The binder, a nanobody, covered a patch of ferredoxin made up of a cysteine- and glycine-rich loop, short stretches of helix and strand, and parts of neighbouring loops. All structures and changes in binding described here were computed, and none was measured.

Target sequence: MGKYKLEHDRPNCIGCGACAAVCPEFWEMVEDGKSDIKGAPTRSDHWQEAEFDEKDFEGNKEAADACPVNVIHITNKETGEKVI

Starting nanobody: QVKLEESGGGLVQAGGSLRLSCAASGRTESINFEGWFRQTPGKERELVAAINLVYQRDHYADSVKGRFTISRDNAKSTVYLQMNSLKPEDTAVYYCAAFDELPLEFYWGPGTQVTVSS

Structure prediction before any mutation:
Amino acid sequence: MGKYKLEHDRPNCIGCGACAAVCPEFWEMVEDGKSDIKGAPTRSDHWQEAEFDEKDFEGNKEAADACPVNVIHITNKETGEKVI
Amino acid sequence: QVKLEESGGGLVQAGGSLRLSCAASGRTESINFEGWFRQTPGKERELVAAINLVYQRDHYADSVKGRFTISRDNAKSTVYLQMNSLKPEDTAVYYCAAFDELPLEFYWGPGTQVTVSS
Repeated sequence: MGKYKLEHDRPNCIGCGACAAVCPEFWEMVEDGKSDIKGAPTRSDHWQEAEFDEKDFEGNKEAADACPVNVIHITNKETGEKVI
Repeated sequence: QVKLEESGGGLVQAGGSLRLSCAASGRTESINFEGWFRQTPGKERELVAAINLVYQRDHYADSVKGRFTISRDNAKSTVYLQMNSLKPEDTAVYYCAAFDELPLEFYWGPGTQVTVSS
């Protein structure tokens, strides 16, 4: 069980590619021109969700910070803190 | 490093048209995304239109679909925003943005004012 929740508001993704460029271990660009969290299931609201541990925090935080439309969110599951 | 410069903004009456240009200069070979954003005072910057240059996919905000068109002239490294059927609510500072995969950086232009009078 990962320490952090990673969410992607994929419907509002504009396809800039920044997240996949800075954090390719978790993010990839796909043929519709948007990004996916690798291997993450798609929720009924078309968001994607995954979990990750502390070792991957910096990479996913950089991906979220690079997003110009702020569609990547990180929550600390232990504290409930919305990191971004 | 990449430099972006917008042009084509100005004052226009409702129902009119403007064409914005964003010229990119410098090392532009690794730019894989370009787009237009806009911002009014006291509000967050919002997407207007974007193009993914790798997959050649356009994206538009719902508020501008059918009225605005993004396009690119690759030979000139210039992206355009054709804005038709302008409304007073389109009044904003319009910013060009580009993502450069090397060195993994967003570049933003200084912005150009578009004012639509009723």

Residues were numbered sequentially along each chain, not by an antibody convention. Every mutation was in the nanobody, and each variant was compared with the template, the best design up to that point. The first template was the starting nanobody, whose position on the target could not be modelled with confidence.

F106->Q, in CDR3, was predicted to impair binding. It exchanged an aromatic ring for a polar amide, but neither design had a reliable placement, so no contact could explain the result.

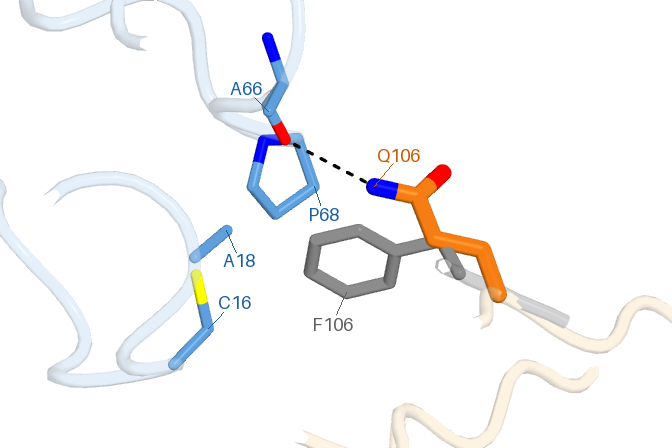
F106->Q near target C16, A18, A66 and P68, with the old side chain gray, the new one orange and target residues blue. The close-ups each come from a single predicted structure, whose polar contacts are dashed; the text goes by what most predictions agree on, which may be fewer bonds.

Y55->N, in CDR2, gave a variant predicted to bind worse. The binding mode was uncertain with either side chain, leaving the cause unknown.

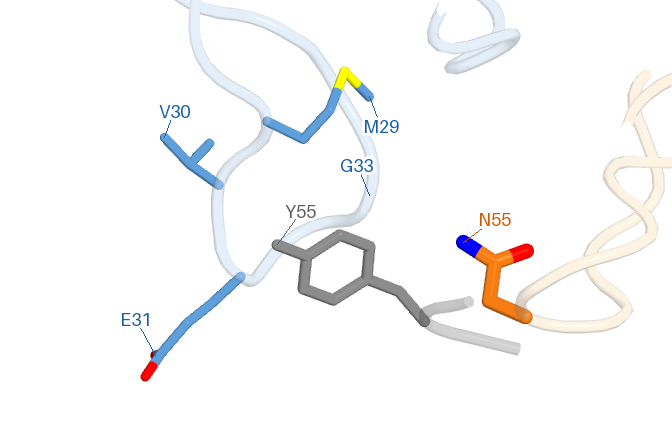
Y55->N with target M29, V30, E31 and G33.

L104->K, in CDR3, was predicted to improve binding. The nanobody now had a defined pose, with the lysine lying against target A21 and V22 and hydrogen bonding to the A21 backbone. Lysine may have suited this spot because its long aliphatic stem can cover small hydrophobic residues while its tip stays polar. This variant became the template.

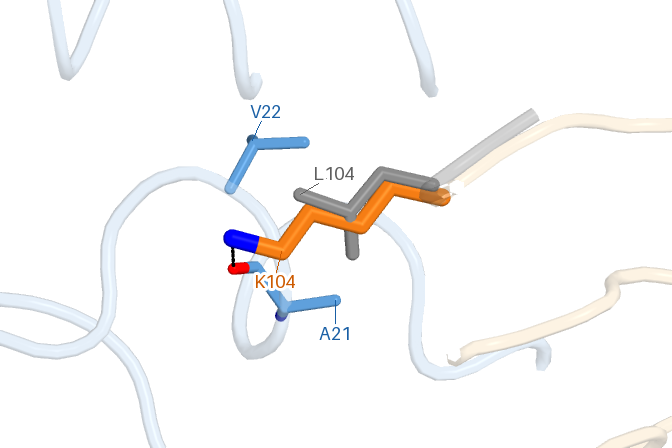
L104->K with target A21 and V22.

Together, Y55->R and F106->S were predicted to destabilize the complex. In the template, the tyrosine had rested on target M29, V30, E31 and G33 and hydrogen bonded to the M29 backbone, while the phenylalanine had covered target C16 and P68. Without both rings the pose became uncertain, and their contributions could not be separated.

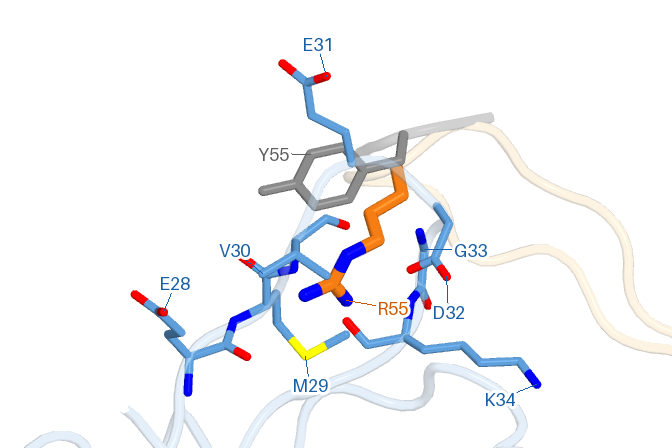
Y55->R, with the variant laid onto the earlier design's pose, near target E28 to K34.

The CDR2 pair Y55->R and R57->F was predicted to bind far worse. The arginine at 57 had formed a hydrogen bond to the backbone of target E31 and lain against D32 and G33. The variant replaced both this residue and the neighbouring tyrosine, and had no dependable placement. Either mutation could have been responsible.

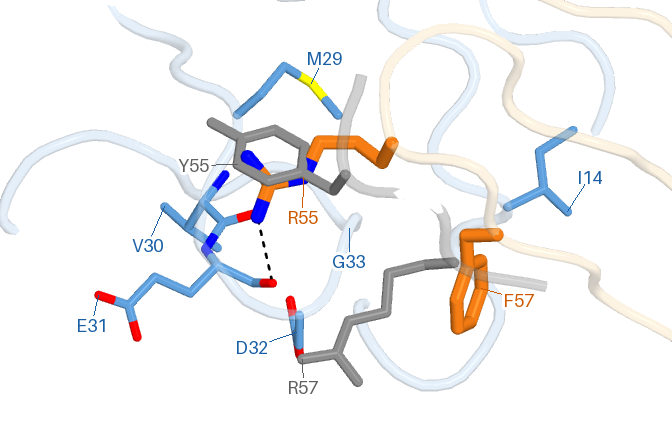
Y55->R and R57->F with target I14 and M29 to G33.

N32->S in CDR1, combined with Y55->W, was predicted to impair binding. The serine, like the asparagine, only grazed target C16. Tryptophan covered the same target residues as tyrosine but lacked the hydrogen bond to M29, and nanobody F99 lost contact with target G17. Aromatic packing alone may have been insufficient at 55, although that mutation was not isolated.

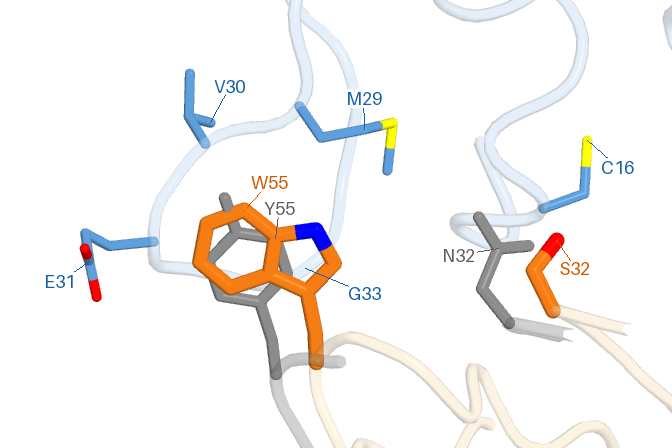
Y55->W and N32->S with target C16, M29, V30, E31 and G33.

With N52->E, in CDR2, the nanobody was predicted to bind worse. The asparagine had hydrogen bonded to the backbone of target G15, whereas the glutamate variant had no reliable pose. A longer, negatively charged side chain that cannot donate a hydrogen bond was plausibly a poor partner for this loop.

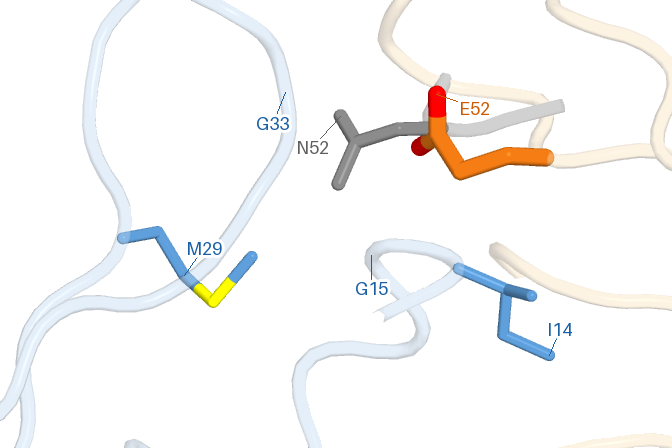
N52->E with target I14, G15, M29 and G33.

H59->W, also in CDR2, was predicted to destabilize the complex greatly. Histidine had sat against target I14, and with tryptophan the binding mode was no longer defined. The larger ring system may not have fitted there.

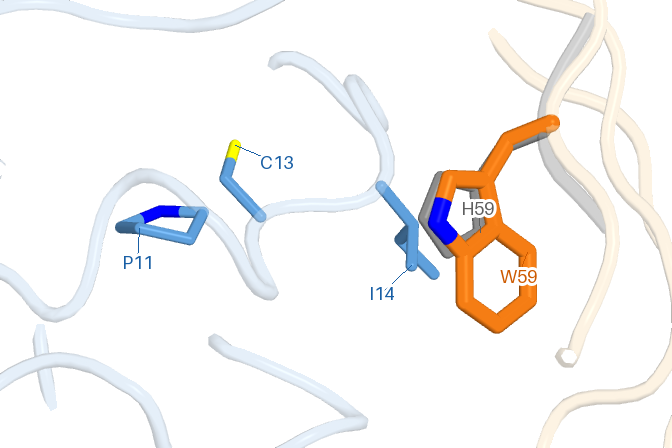
H59->W, with the variant laid onto the earlier design's pose, near target P11, C13 and I14.

Y55->F was predicted to impair binding severely. Although only a hydroxyl group was removed, the nanobody could no longer be placed with confidence. This suggested that the hydroxyl supplied the hydrogen bond to target M29 and helped hold the ring in position.

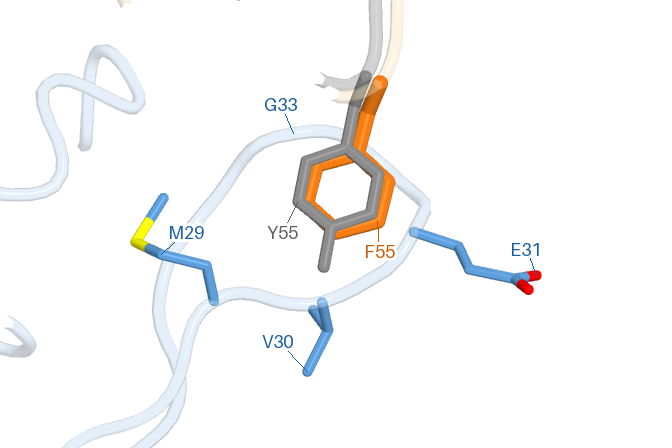
Y55->F with target M29, V30, E31 and G33.

R57->A was predicted to bind far better. The hydrogen bond to target E31 disappeared, and the alanine only brushed D32 and G33, so new contacts did not account for the gain. One possibility was that confining a long, flexible arginine against this turn had cost more than its interactions returned. The mutation was carried into the template.

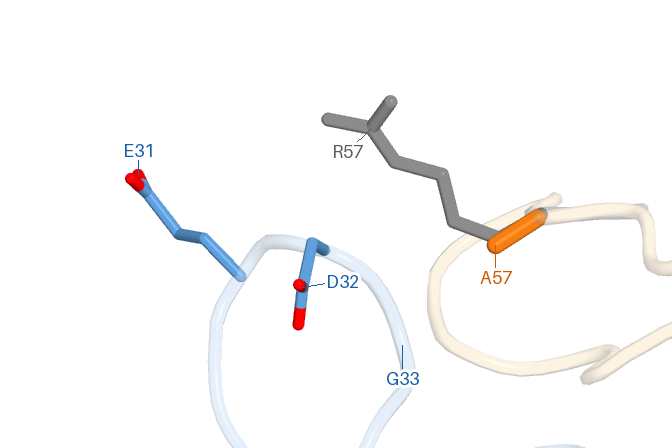
R57->A with target E31, D32 and G33.

P103->R and E105->R, made together in CDR3, were predicted to stabilize the complex. Neither position touched the target consistently before or after, and nanobody K104 lost its hydrogen bond to target A21. The added positive charge may have attracted the acidic ferredoxin from a distance, or replacing the proline may have reshaped the loop. Both mutations entered the template, with neither credited alone.

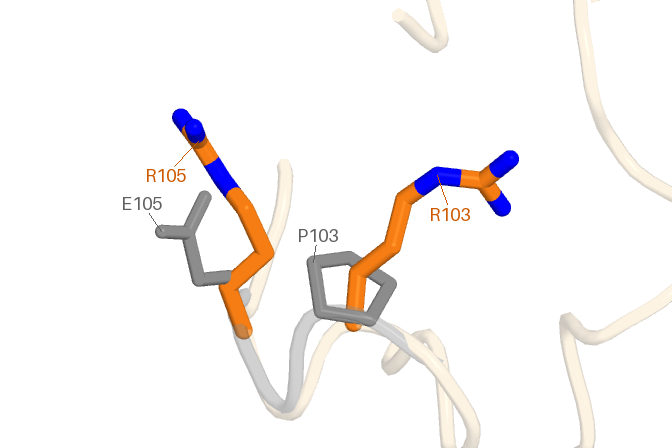
P103->R and E105->R, with no target residue close enough to be drawn.

Y55->N, made on this newer template, was predicted to bind far worse. The short asparagine kept none of the tyrosine's contacts with target M29, V30, E31 and G33. Nanobody N52 also lost its hydrogen bond to target G15, and nanobody F106 left target A18, although K104 regained its bond to target A21. Polarity without the ring's reach appeared inadequate.

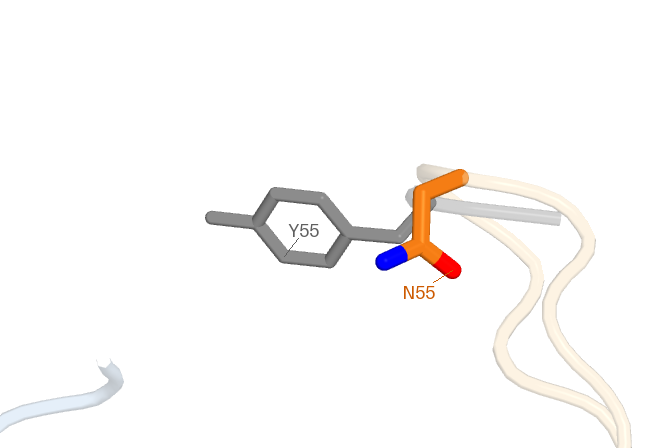
Y55->N, with the old binder laid onto the new pose and no target residue close enough to be drawn.

For F99->L, in CDR3, a large impairment of binding was predicted. Phenylalanine had spanned target G17, A18 and A21, whereas leucine reached only G17 and A18. Nanobody F106 lost contact with target A18, and the hydrogen bond from nanobody K104 to target A21 returned without compensating. A flat ring probably covered this surface of small residues more completely.

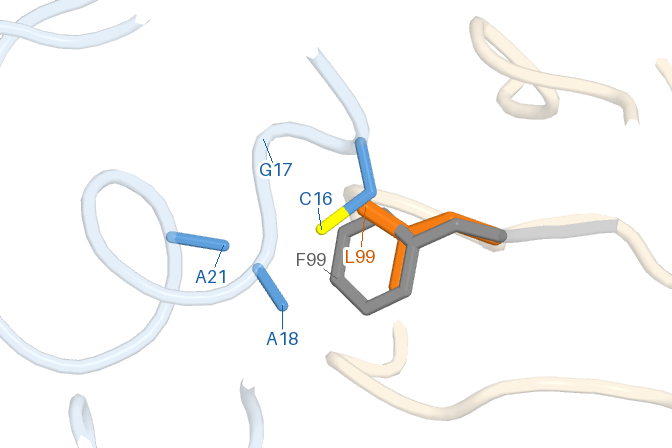
F99->L with target C16, G17, A18 and A21.

N52->V was predicted to destabilize the complex markedly. Valine still touched target G15, but its side chain could not hydrogen bond, and nanobody Y55 also lost its bond to target M29. Together with the glutamate variant, this suggested a need for a compact, neutral, polar residue at 52.

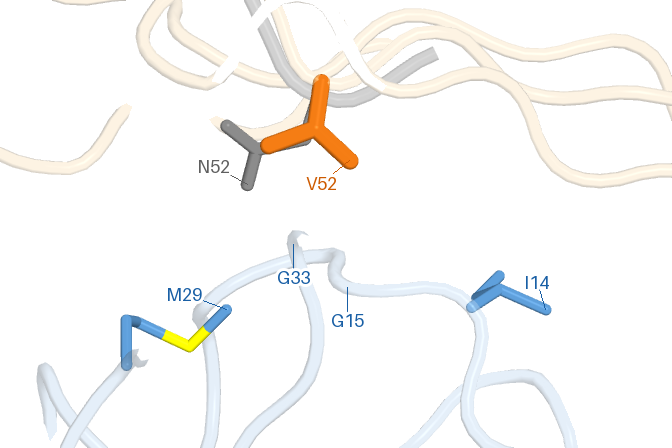
N52->V with target I14, G15, M29 and G33.

The combination of F33->L in CDR1 and F99->Y was predicted to bind much worse. Leucine retained target I14 and C16 but lost G15, while tyrosine lay on C16 and A18 instead of G17, A18 and A21. Nanobody N32 and N52 gained hydrogen bonds to the backbones of target C16 and I14, respectively. However, nanobody L47 lost target I14, and nanobody Y55 lost both its packing and its bond with target M29. The interface appeared to have shifted, through either mutation or both.

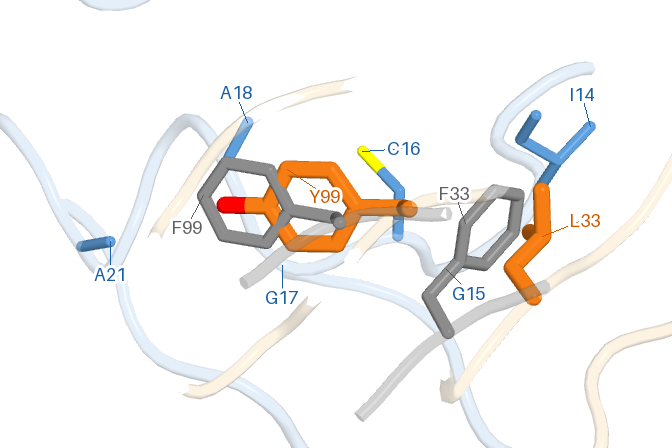
F99->Y and F33->L with target I14 to A18 and A21.

A50->G and Y55->R, both in CDR2, were predicted to impair binding greatly. The alanine had made only glancing contact with target I14, while the tyrosine had been seated on the target stretch from M29 to G33. As in the other variants with arginine at 55, no reliable pose emerged, though the glycine may have contributed.

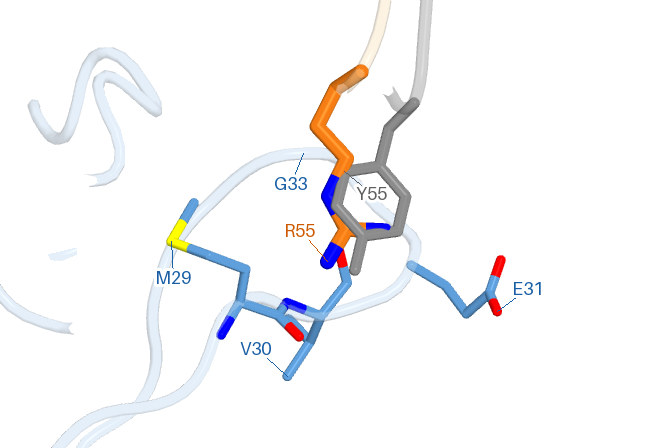
Y55->R with target M29, V30, E31 and G33.

A50->Y with Y55->L was predicted to bind far worse, and the placement was uncertain. A tyrosine at 50 may have crowded target I14, and leucine at 55 had neither a ring nor a group able to hydrogen bond to target M29. The two effects could not be distinguished.

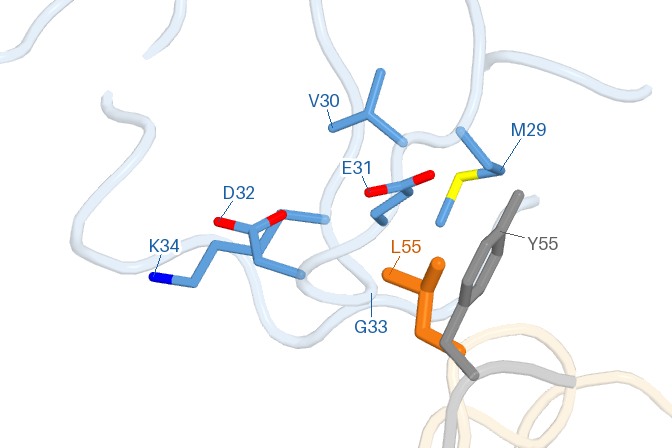
Y55->L, with the variant laid onto the earlier design's pose, near target M29 to K34.

The best design overall carried R57->A, P103->R, L104->K and E105->R. It was predicted to bind far better than the starting nanobody, and its interface was modelled with confidence.

Final nanobody: QVKLEESGGGLVQAGGSLRLSCAASGRTESINFEGWFRQTPGKERELVAAINLVYQADHYADSVKGRFTISRDNAKSTVYLQMNSLKPEDTAVYYCAAFDELRKRFYWGPGTQVTVSS

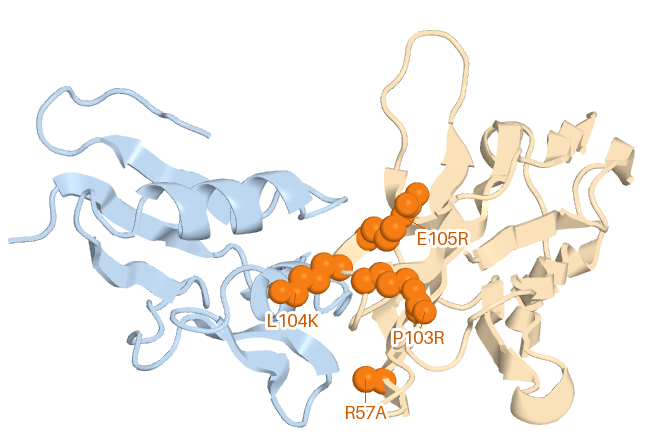
The final complex, with the target pale blue, the binder pale orange and side chains that differ from the start as orange spheres.

The predictions favored a binder that covered the target's small and hydrophobic residues with rings and met its exposed backbone with well-placed polar groups. Nanobody Y55 did both, lying on target M29, V30, E31 and G33 and bonding to the M29 backbone. Nanobody N52 offered a compact amide to target G15, and F99 spread across target G17, A18 and A21. Nanobody F33, L47 and H59 surrounded target I14, while F106 covered target C16, A18 and P68, joined at P68 by framework F37. Of these supporting positions, L47 and F37 were never varied.

At the margins, the predictions favored lysine at nanobody position 104 beside target A21 and V22, a small residue at 57, and arginines at 103 and 105 as a pair. They disfavored replacing Y55, putting glutamate or valine at 52, enlarging H59 to tryptophan, or exchanging F99 for leucine. Extra hydrogen bonds were not a dependable guide, since designs that gave one up at 57 or 104 were still predicted to bind better.